Target, a rubrerythrin diiron-binding domain-containing protein from Candidatus Micrarchaeota: MFEEFFGSGSIDVARGIQIAINLEMESIKYYGEKSEEMESKEAAQLLRFIMKEEENHLKQLELLKERFSKKKWINAEKLGKPKGPELYKKDKPPAVREDSGDVAILLGAAKSEREAKEFYEKFAEKIKDEEGRRFFMRLAEFEQSHYELFDGILKASEVRVEGGDLL
Starting binder, a 69-residue minibinder: GLRQMARDLQALGARVDETGSREEFARFKRRLERFMRDAIEGSDDHHLRRAAYLLVFRFIELEEMLASQ

The two are predicted to dock like this:
């Protein structure tokens, strides 16, 4: 694990792919765990929806890691397209109680999604191959859609998300 | 901790063209390796782990800048 990140060698598309894999794994674990802790059943269902999208991202990233050893990419269409904002067109975002633990969970999630989007955007910029750039830009689009879902709940609950810091 | 690591990395990046920056970079690399090990192996805090991985990406970006000089 650490040798992959700190070994000699130039850039590292391979290292960036591995970082992406680890970020998705941590997100999947977080959303799985927190969906069981949420007071709001509607917000818990949203976490599980997002977790399923992250599981597909992880699957495609693991396939990309294997294919990249042979200089092959994966088409962004394998990720699908973000559907997050469409979830709120028919139904209003659920609200959570301002004084519940749900707020802390949602604030952390929104910040994490913003940070993941920024990572994918910056990483995509370092990829010279157009198919690879589109793949990671599509991941950034997914993270933006997840941020908007969480932000929607927080706004419906009258809670404001502060702008993300890069560490 | 995490915040100090992030501040130190940002300060190191601001000095990337200065004499001695490669030695500072190597010391920071060893600190980051220890921080990563502690965060990933010693914590259940998913936010800390994610932040550690994002910090590694920022470090890799800086490493590339040094190599391009």
């Amino acid at each position: 694990m650490f040798e992959e990140f700190f070994g000699s060698g130039s850039i590292d598309v391979a290292r960036g792919i591995q970082i992406a894999i680890n970020l998705e794994m941590e997100s999947i674990k977080y959303y799985g765990e927190k969906s069981e802790e949420m007071e709001s059943k509607e917000a818990a269902q949203l976490l599980r929806f997002i977790m399923k999208e992250e599981e597909n991202h992880l699957k495609q990233l693991e396939l990309l890691k294997e294919r990249f050893s042979k200089k092959k990419w994966i088409n962004a269409e394998k990720l699908g397209k973000p559907k997050g904002p469409e979830l709120y067109k028919k139904d209003k975002p659920p609200a959570v109680r301002e004084d519940s633990g749900d707020v802390a969970i949602l604030l952390g999630a929104a910040k994490s999604e913003r940070e993941a989007k920024e990572f994918y955007e910056k990483f995509a910029e370092k990829i010279k191959d157009e198919e690879g750039r589109r793949f990671f830009m599509r991941l950034a689009e997914f993270e933006q859609s997840h941020y908007e879902l969480f932000d929607g709940i927080l706004k419906a609950s009258e809670v404001r998300v502060e702008g993300g810091d890069l560490l | 901790g995490l915040r100090q690591m992030a501040r130190d990395l940002q300060a190191l990046g601001a000095r990337v063209d200065e004499t001695g920056s490669r030695e500072e970079f190597a010391r920071f690399k060893r600190r980051l390796e220890r921080f990563m090990r502690d965060a990933i192996e010693g914590s259940d805090d998913h936010h800390l782990r994610r932040a550690a991985y994002l910090l590694v990406f920022r470090f890799i970006e800086l490493e590339e800048m040094l190599a391009s000089q």

The binding site on the target combines a greasy N-terminal stretch, M1, F2, F5 and F6, with neighbouring helices. One part of those helices offers E26, S27, Y30, G108 and S112, a mix of charged, polar and aromatic groups. Another offers I19, F119 and F123, with the positive charges of K122 and K126 at its edge. R15 and D12 lie on the helical surface too.

The binder meets this site mainly with two of its helices. From helix 2, K29, L32, E33 and M36 reach the target's F6 or F2. Helix 3 runs from H46 and H47, near the target's Y30, through R49, R50, Y53 and L54, to F57, E61 and E64.

Each variant below carried two mutations and was compared with the template, meaning the best design so far. All structures and outcomes here are model predictions, and none has been tested experimentally.

## Variant 1: E33->Q + H47->F

In the template, the binder's E33 on helix 2 packed against the target's F6. H47 on helix 3 hydrogen-bonded to the target's Y30 and S112 and packed on Y30 and G108.

The modelled interaction got stronger, so both mutations entered the template. Q33 kept its contact with F6. F47 gave up the hydrogen bonds but packed on Y30, G108, S112 and L166. A nonpolar ring probably suits the surface around Y30 and L166, although the E33 mutation may have contributed.

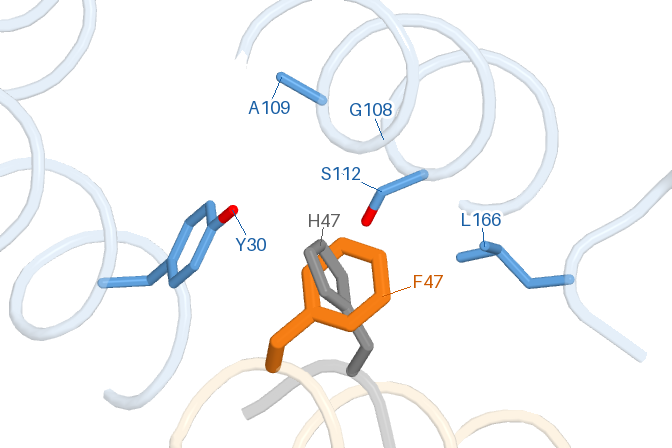
H47->F on the binder, with the old side chain in gray, the new one in orange and the target's Y30, G108, A109, S112 and L166 in blue. Only one of the repeated predictions is pictured each time, with dashes for its possible hydrogen bonds; a bond that most other predictions lack is treated as absent in the text.

## Variant 2: F47->A + F57->V

Both mutations shortened aromatic side chains on helix 3. F47 packed on the target's Y30, G108, S112 and L166. F57 sat among I11, I19, F119, K122, F123 and K126.

Computed binding went down, and the template stayed as it was. A47 touched only Y30, while V57 kept only I19 and F119. Lost nonpolar surface is the likely reason, but the pair does not show which position cost more.

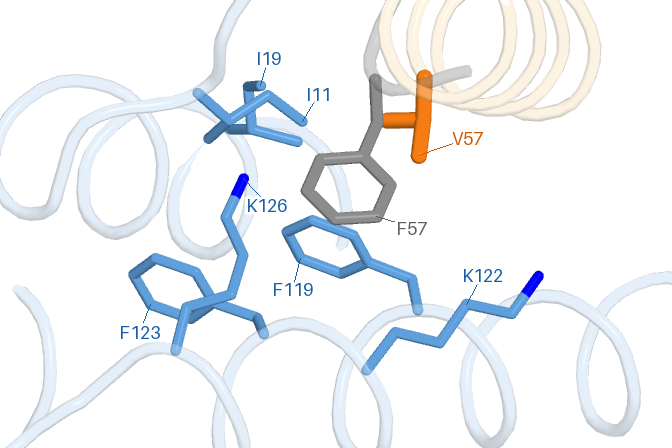
F57->V on the binder, beside the target's I11, I19, F119, K122, F123 and K126.

## Variant 3: R50->H + L54->W

The binder's R50 packed on the target's L23, E26, S27 and S112, with hydrogen bonds to S27 and S112. One turn along helix 3, L54 packed on L23, E115 and F119.

Computed binding was essentially unchanged, so neither mutation was adopted. H50 kept its hydrogen bond to S27 and formed another to E115. W54 moved away from L23 but added E118 and K122 to its contacts with E115 and F119. Contacts lost and gained may have roughly cancelled out.

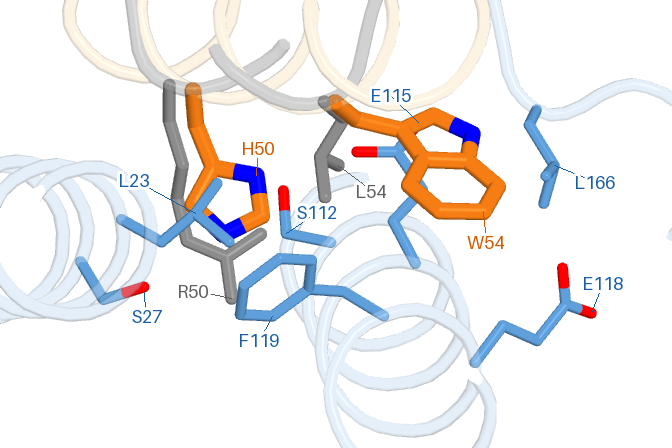
R50->H and L54->W on the binder, near the target's L23, S27, S112, E115, E118, F119 and L166.

## Variant 4: Q4->R + A6->V

These mutations lay on helix 1, at the edge of the interface. Q4 had no steady contact with the target, and A6 packed on the target's L167.

The modelled interaction got weaker, and the template was kept. R4 still found no steady partner, and V6 packed on L166 instead of L167. Elsewhere, the binder's L2 lost its contact with L167 and F47 lost L166. These are small shifts at the end of the target chain, and they do not clearly explain the result.

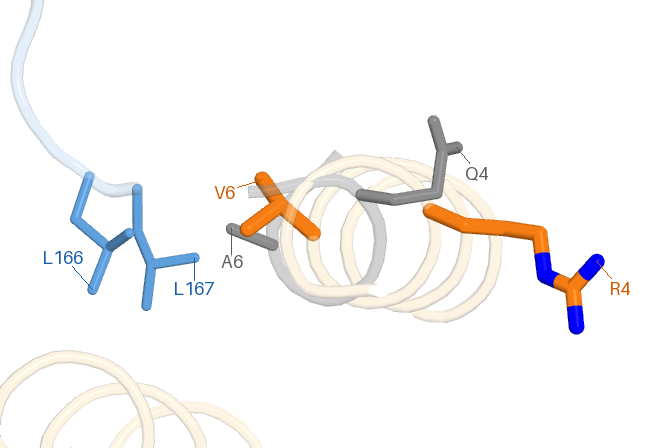
Q4->R and A6->V on the binder, near the target's L166 and L167.

## Variant 5: V56->Y + A67->N

The binder's V56, on helix 3, packed on the target's F2 and F5. A67, near the end of the same helix, made only marginal contact with G9.

Computed binding went down, so the template did not change. Y56 nevertheless looked well connected: it packed on F5, F6 and I19 and hydrogen-bonded to R15 and to the backbone of F5. It did lose F2, and N67 gained nothing. The contacts at these two positions do not account for the drop, a reminder that a longer contact list is not always a better interface.

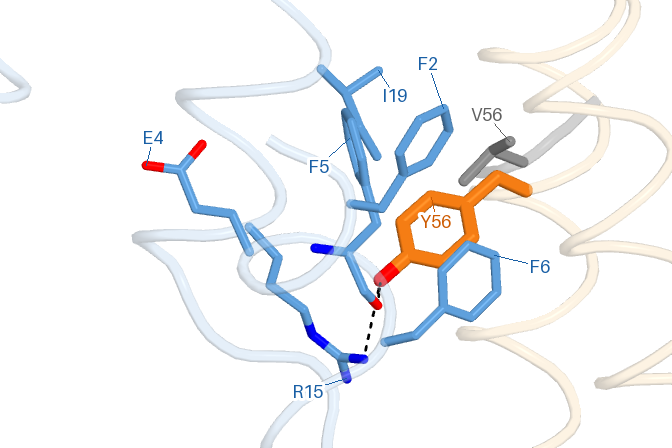
V56->Y on the binder, with the target's F2, E4, F5, F6, R15 and I19.

## Variant 6: L54->Y + E63->V

L54 again started from packing on the target's L23, E115 and F119. E63, further along helix 3, packed on G9.

The modelled interaction got much weaker, and neither mutation was carried forward. Y54 kept E115 and F119, reached L167 and hydrogen-bonded to E118, but lost L23. V63 still packed on G9. The visible contacts do not explain so large a loss, and the two mutations cannot be separated.

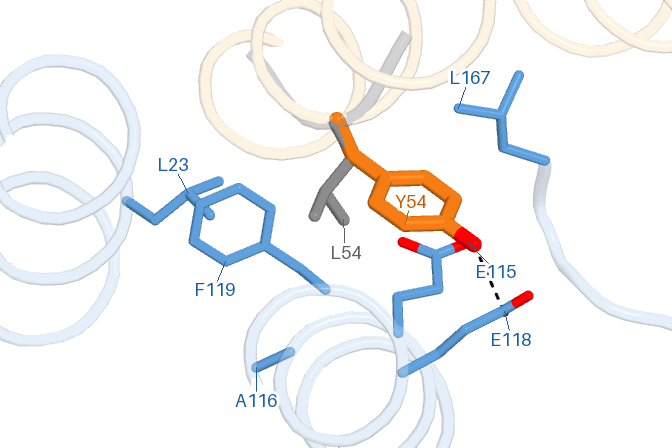
L54->Y on the binder, with the target's L23, E115, A116, E118, F119 and L167.

## Variant 7: Q33->F + R49->K

The binder's Q33 packed on the target's F6. R49, on helix 3, packed on M1 and E26 and formed a salt bridge with E26.

Computed binding went down sharply, leaving the template in place. F33 spread over F2, E3 and F6, so it had more packing than before. K49 kept its positive charge and its contact with E26, but the salt bridge was no longer modelled. That missing charge pairing may be part of the cost, though F33 cannot be cleared of blame.

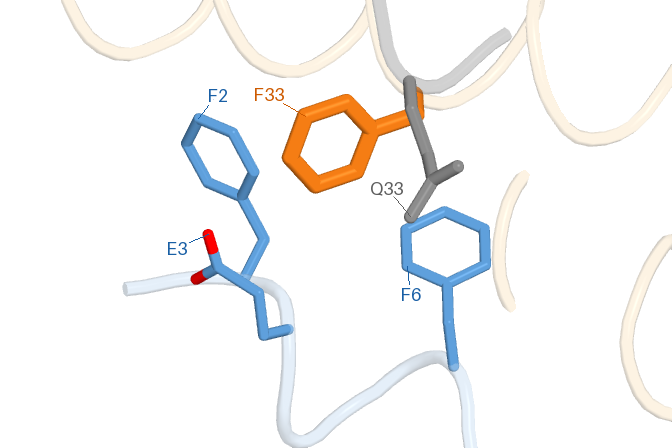
Q33->F on the binder, against the target's F2, E3 and F6.

## Variant 8: H46->F + R50->Q

H46, at the start of helix 3, hydrogen-bonded to the target's E26 and packed on K29 and Y30. R50 packed on L23, E26, S27 and S112 and hydrogen-bonded to S27 and S112.

The modelled interaction got stronger, and F46 and Q50 joined the template. F46 packed on E26, S27, Y30 and S112. Q50 made fewer contacts than the arginine had, keeping its packing on S112 and a hydrogen bond to that residue's backbone. The aromatic ring beside Y30 is a plausible source of the gain, but the pair does not prove it.

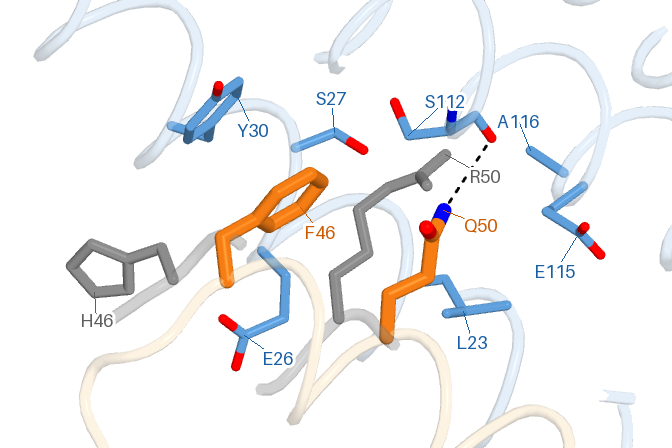
H46->F and R50->Q on the binder, near the target's L23, E26, S27, Y30, S112, E115 and A116.

## Variant 9: F46->Y + Q50->R

This variant revisited the same two positions. F46 packed on the target's E26, S27, Y30 and S112, while Q50 packed on S112 and hydrogen-bonded to its backbone.

Computed binding went down, so F46 and Q50 stayed. Y46 gained a hydrogen bond to S27 but lost S112. R50 recovered packing on L23 and kept its bond to the S112 backbone. The added polarity of tyrosine may have cost more than its hydrogen bond returned, although the arginine could equally be responsible.

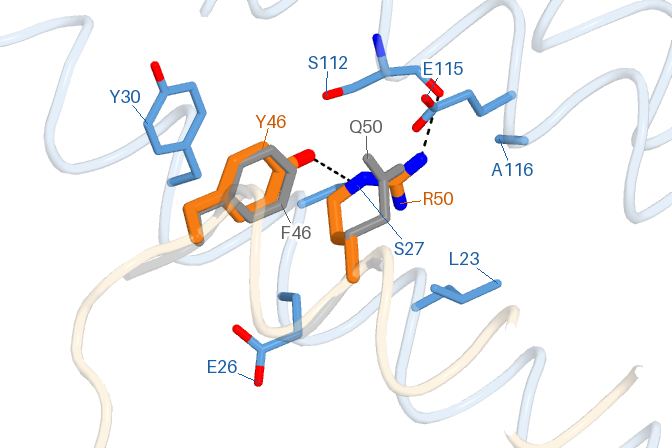
F46->Y and Q50->R on the binder, near the target's L23, E26, S27, Y30, S112, E115 and A116.

## Variant 10: K29->L + A51->M

The binder's K29, on helix 2, packed on the target's F6 and hydrogen-bonded to its backbone. A51, on helix 3, made only slight contact with L166 and L167.

The modelled interaction got much weaker, and the template was retained. Neither L29 nor M51 had a steady contact with the target, and the neighbouring L32 and Q33 also lost F6. Leucine's side chain cannot form the hydrogen bond that lysine made, which probably contributed.

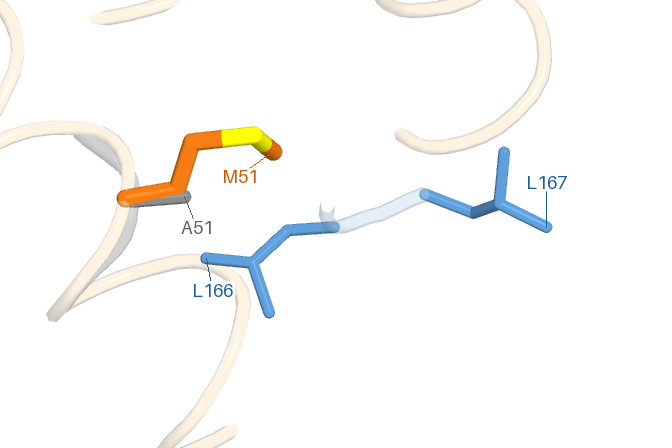
A51->M on the binder, near the target's L166 and L167.

## Variant 11: R49->W + E61->Q

R49 packed on the target's E26 and formed a salt bridge with it. E61, toward the far end of helix 3, packed on K126.

Computed binding went down by a large margin, and both original residues stayed. W49 packed on F2 and E26, and Q61 still packed on K126. Both mutations removed a charge facing an opposite charge on the target, a likely reason for the loss.

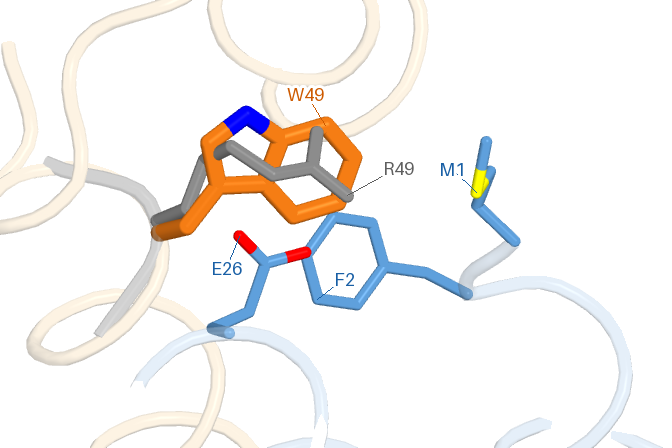
R49->W on the binder, with the target's M1, F2 and E26.

## Variant 12: E41->I + E61->D

E41, in the loop between helices 2 and 3, packed on the target's M1 and F2 and hydrogen-bonded to the backbone of F2. E61 packed on K126.

The modelled interaction got weaker, so the template kept both glutamates. I41 held on to F2 but lost M1 and the hydrogen bond. D61 stayed on K126 and was modelled in a salt bridge with it. Losing the polar anchor at position 41 is the more visible deficit, though this pair alone cannot settle the matter.

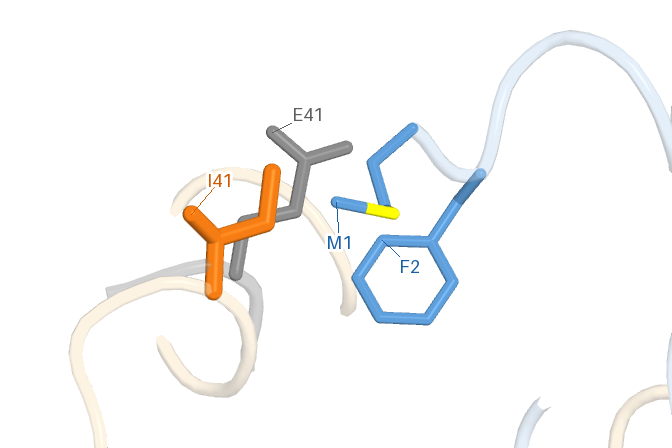
E41->I on the binder, beside the target's M1 and F2.

## Variant 13: Q33->W + F47->I

Q33 packed on the target's F6 and, in this template, also hydrogen-bonded to E3. F47 packed on Y30 and G108.

Computed binding dropped heavily, and neither mutation was kept. W33 covered both F2 and F6 but lost the bond to E3. I47 left Y30 and G108 and packed on L166 instead. Losing the aromatic ring beside Y30 is one likely contributor.

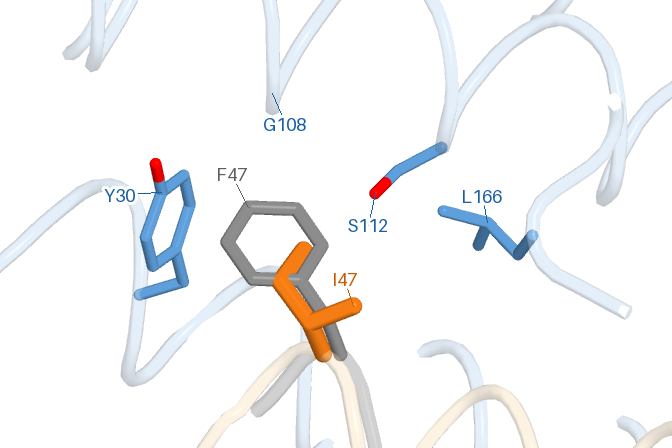
F47->I on the binder, near the target's Y30, G108, S112 and L166.

## Variant 14: M5->L + L62->V

Neither residue had a steady contact with the target. M5 was on helix 1 and L62 on helix 3, and both mutations exchanged one nonpolar side chain for another.

The modelled interaction got stronger, and L5 and V62 entered the template. Neither new residue touched the target, and the only listed change was that the binder's R58 lost its packing on L167. The contacts therefore do not explain the gain. An effect within the binder itself is possible, but it was not shown.

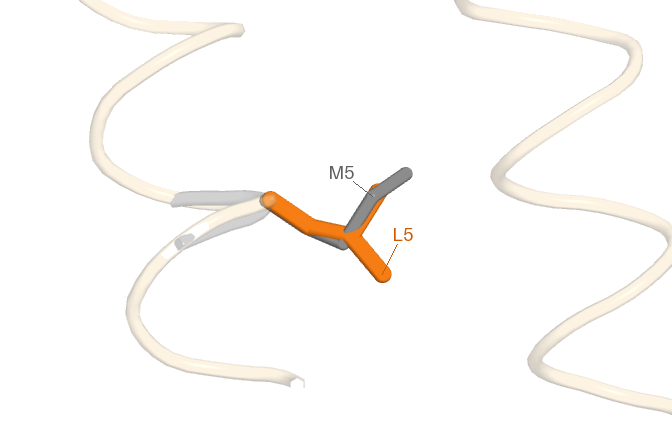
M5->L on the binder, with no target residue close enough to be drawn.

## Variant 15: Q50->Y + E64->Q

Q50 packed on the target's S112 and hydrogen-bonded to its backbone. E64, near the end of helix 3, formed a salt bridge with K126 but also lay close to the like charge of D12.

Computed binding stayed about level, so the template was left alone. Y50 packed on L23, S112 and L166. Q64 exchanged the salt bridge for packing and a hydrogen bond with D12. Broader packing and relief from the like charge may have offset the lost salt bridge.

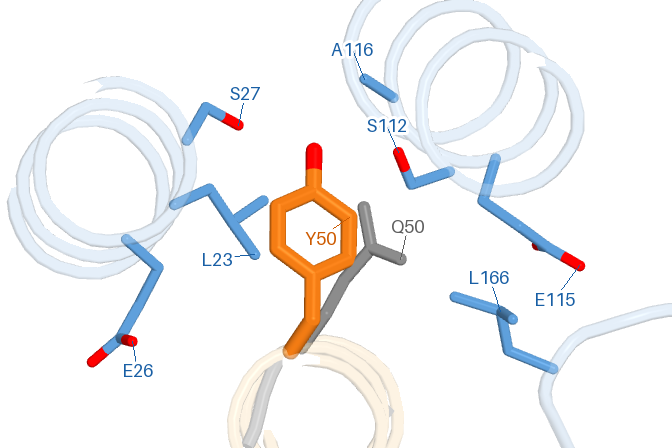
Q50->Y on the binder, near the target's L23, E26, S27, S112, E115, A116 and L166.

## Variant 16: L32->E + F57->I

L32, on helix 2, packed on the target's F6. F57 packed on I19, F119, K122, F123 and K126.

The modelled interaction got far weaker, and the template stood. The model did not place this variant confidently, so its new contacts cannot be read. One mutation put a charge where a nonpolar side chain had met F6, and the other removed an aromatic ring. Either could plausibly have hurt.

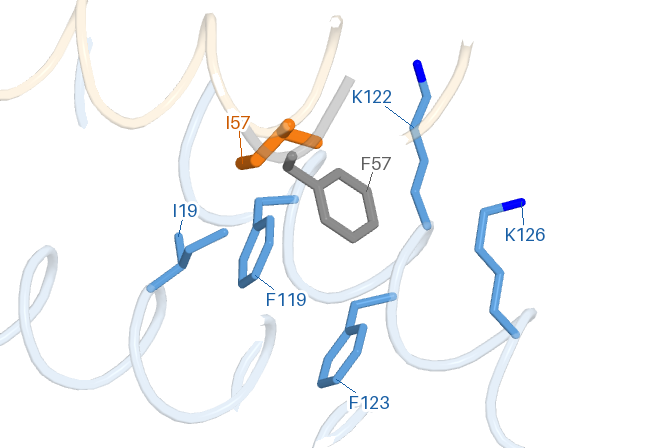
F57->I on the binder, with the target's I19, F119, K122, F123 and K126.

## Variant 17: L32->I + F59->L

L32 and F59, on helices 2 and 3, both packed on the target's F6.

Computed binding went down, and neither mutation was adopted. I32 and L59 both still packed on F6, but nearby Y53 lost F2 and E26, and A52 lost F2. Replacing the ring at position 59 may have weakened the packing, though the direct contacts show little change.

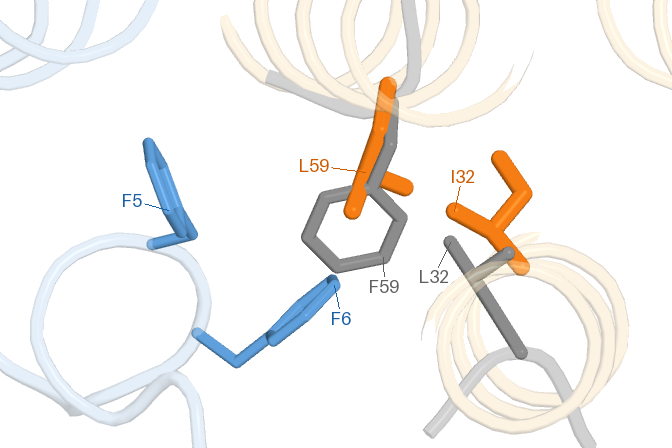
L32->I and F59->L on the binder, near the target's F5 and F6.

## The final design and what the target wants

The best design was the template from variant 14, with E33->Q, H46->F, H47->F, R50->Q, M5->L and L62->V. Its computed binding was far stronger than the starting design's.

Final binder: GLRQLARDLQALGARVDETGSREEFARFKRRLQRFMRDAIEGSDDFFLRQAAYLLVFRFIEVEEMLASQ

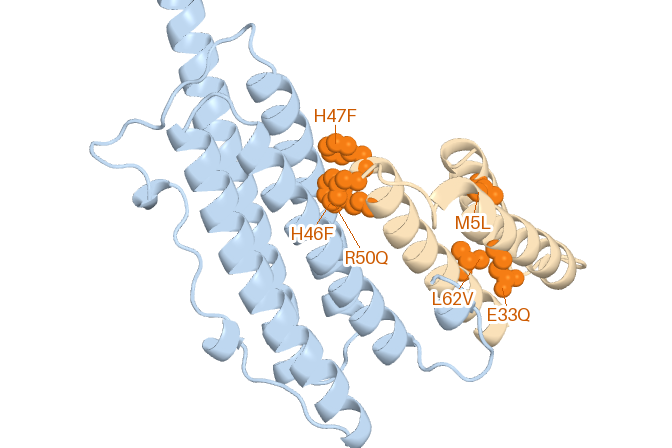
The whole final complex, with the target in pale blue, the binder in pale orange and the side chains that differ from the start as orange spheres.

The predictions favor aromatic, nonpolar side chains at binder positions 46 and 47, facing the target's Y30. Phenylalanine was in the better-ranked design against histidine and tyrosine at 46, and against histidine, alanine and isoleucine at 47. They also favor phenylalanine at 57, among I19, F119 and F123, since both variants with a smaller residue there fell. Every one of these comparisons involved a second mutation, so the support is consistent rather than conclusive.

Charge and polarity appear to matter around this greasy core. The predictions favor arginine at 49 opposite the target's E26, lysine at 29 bonded to the backbone of F6, and glutamate at 41 bonded to the backbone of F2. They also favor keeping glutamate at 61 near K126, although its separate contribution is unclear.

Against F6, leucine at 32 and phenylalanine at 59 remain the favored choices. At 33, glutamine was kept over phenylalanine and tryptophan, even though both larger rings gained packing on F2. Valine at 56 likewise outlasted a better-connected tyrosine.

Some positions look more forgiving. Histidine or tyrosine at 50 left predicted binding about level within their pairs, as did tryptophan at 54. Tyrosine at 54 appeared only in a pair that fell sharply.

For this target, the predictions advise against trimming the aromatic residues on helix 3, removing the charges that face E26 and K126, or judging a mutation by its number of contacts alone. The gain from positions 5 and 62, which never touched the target, shows how much the contacts can leave unexplained.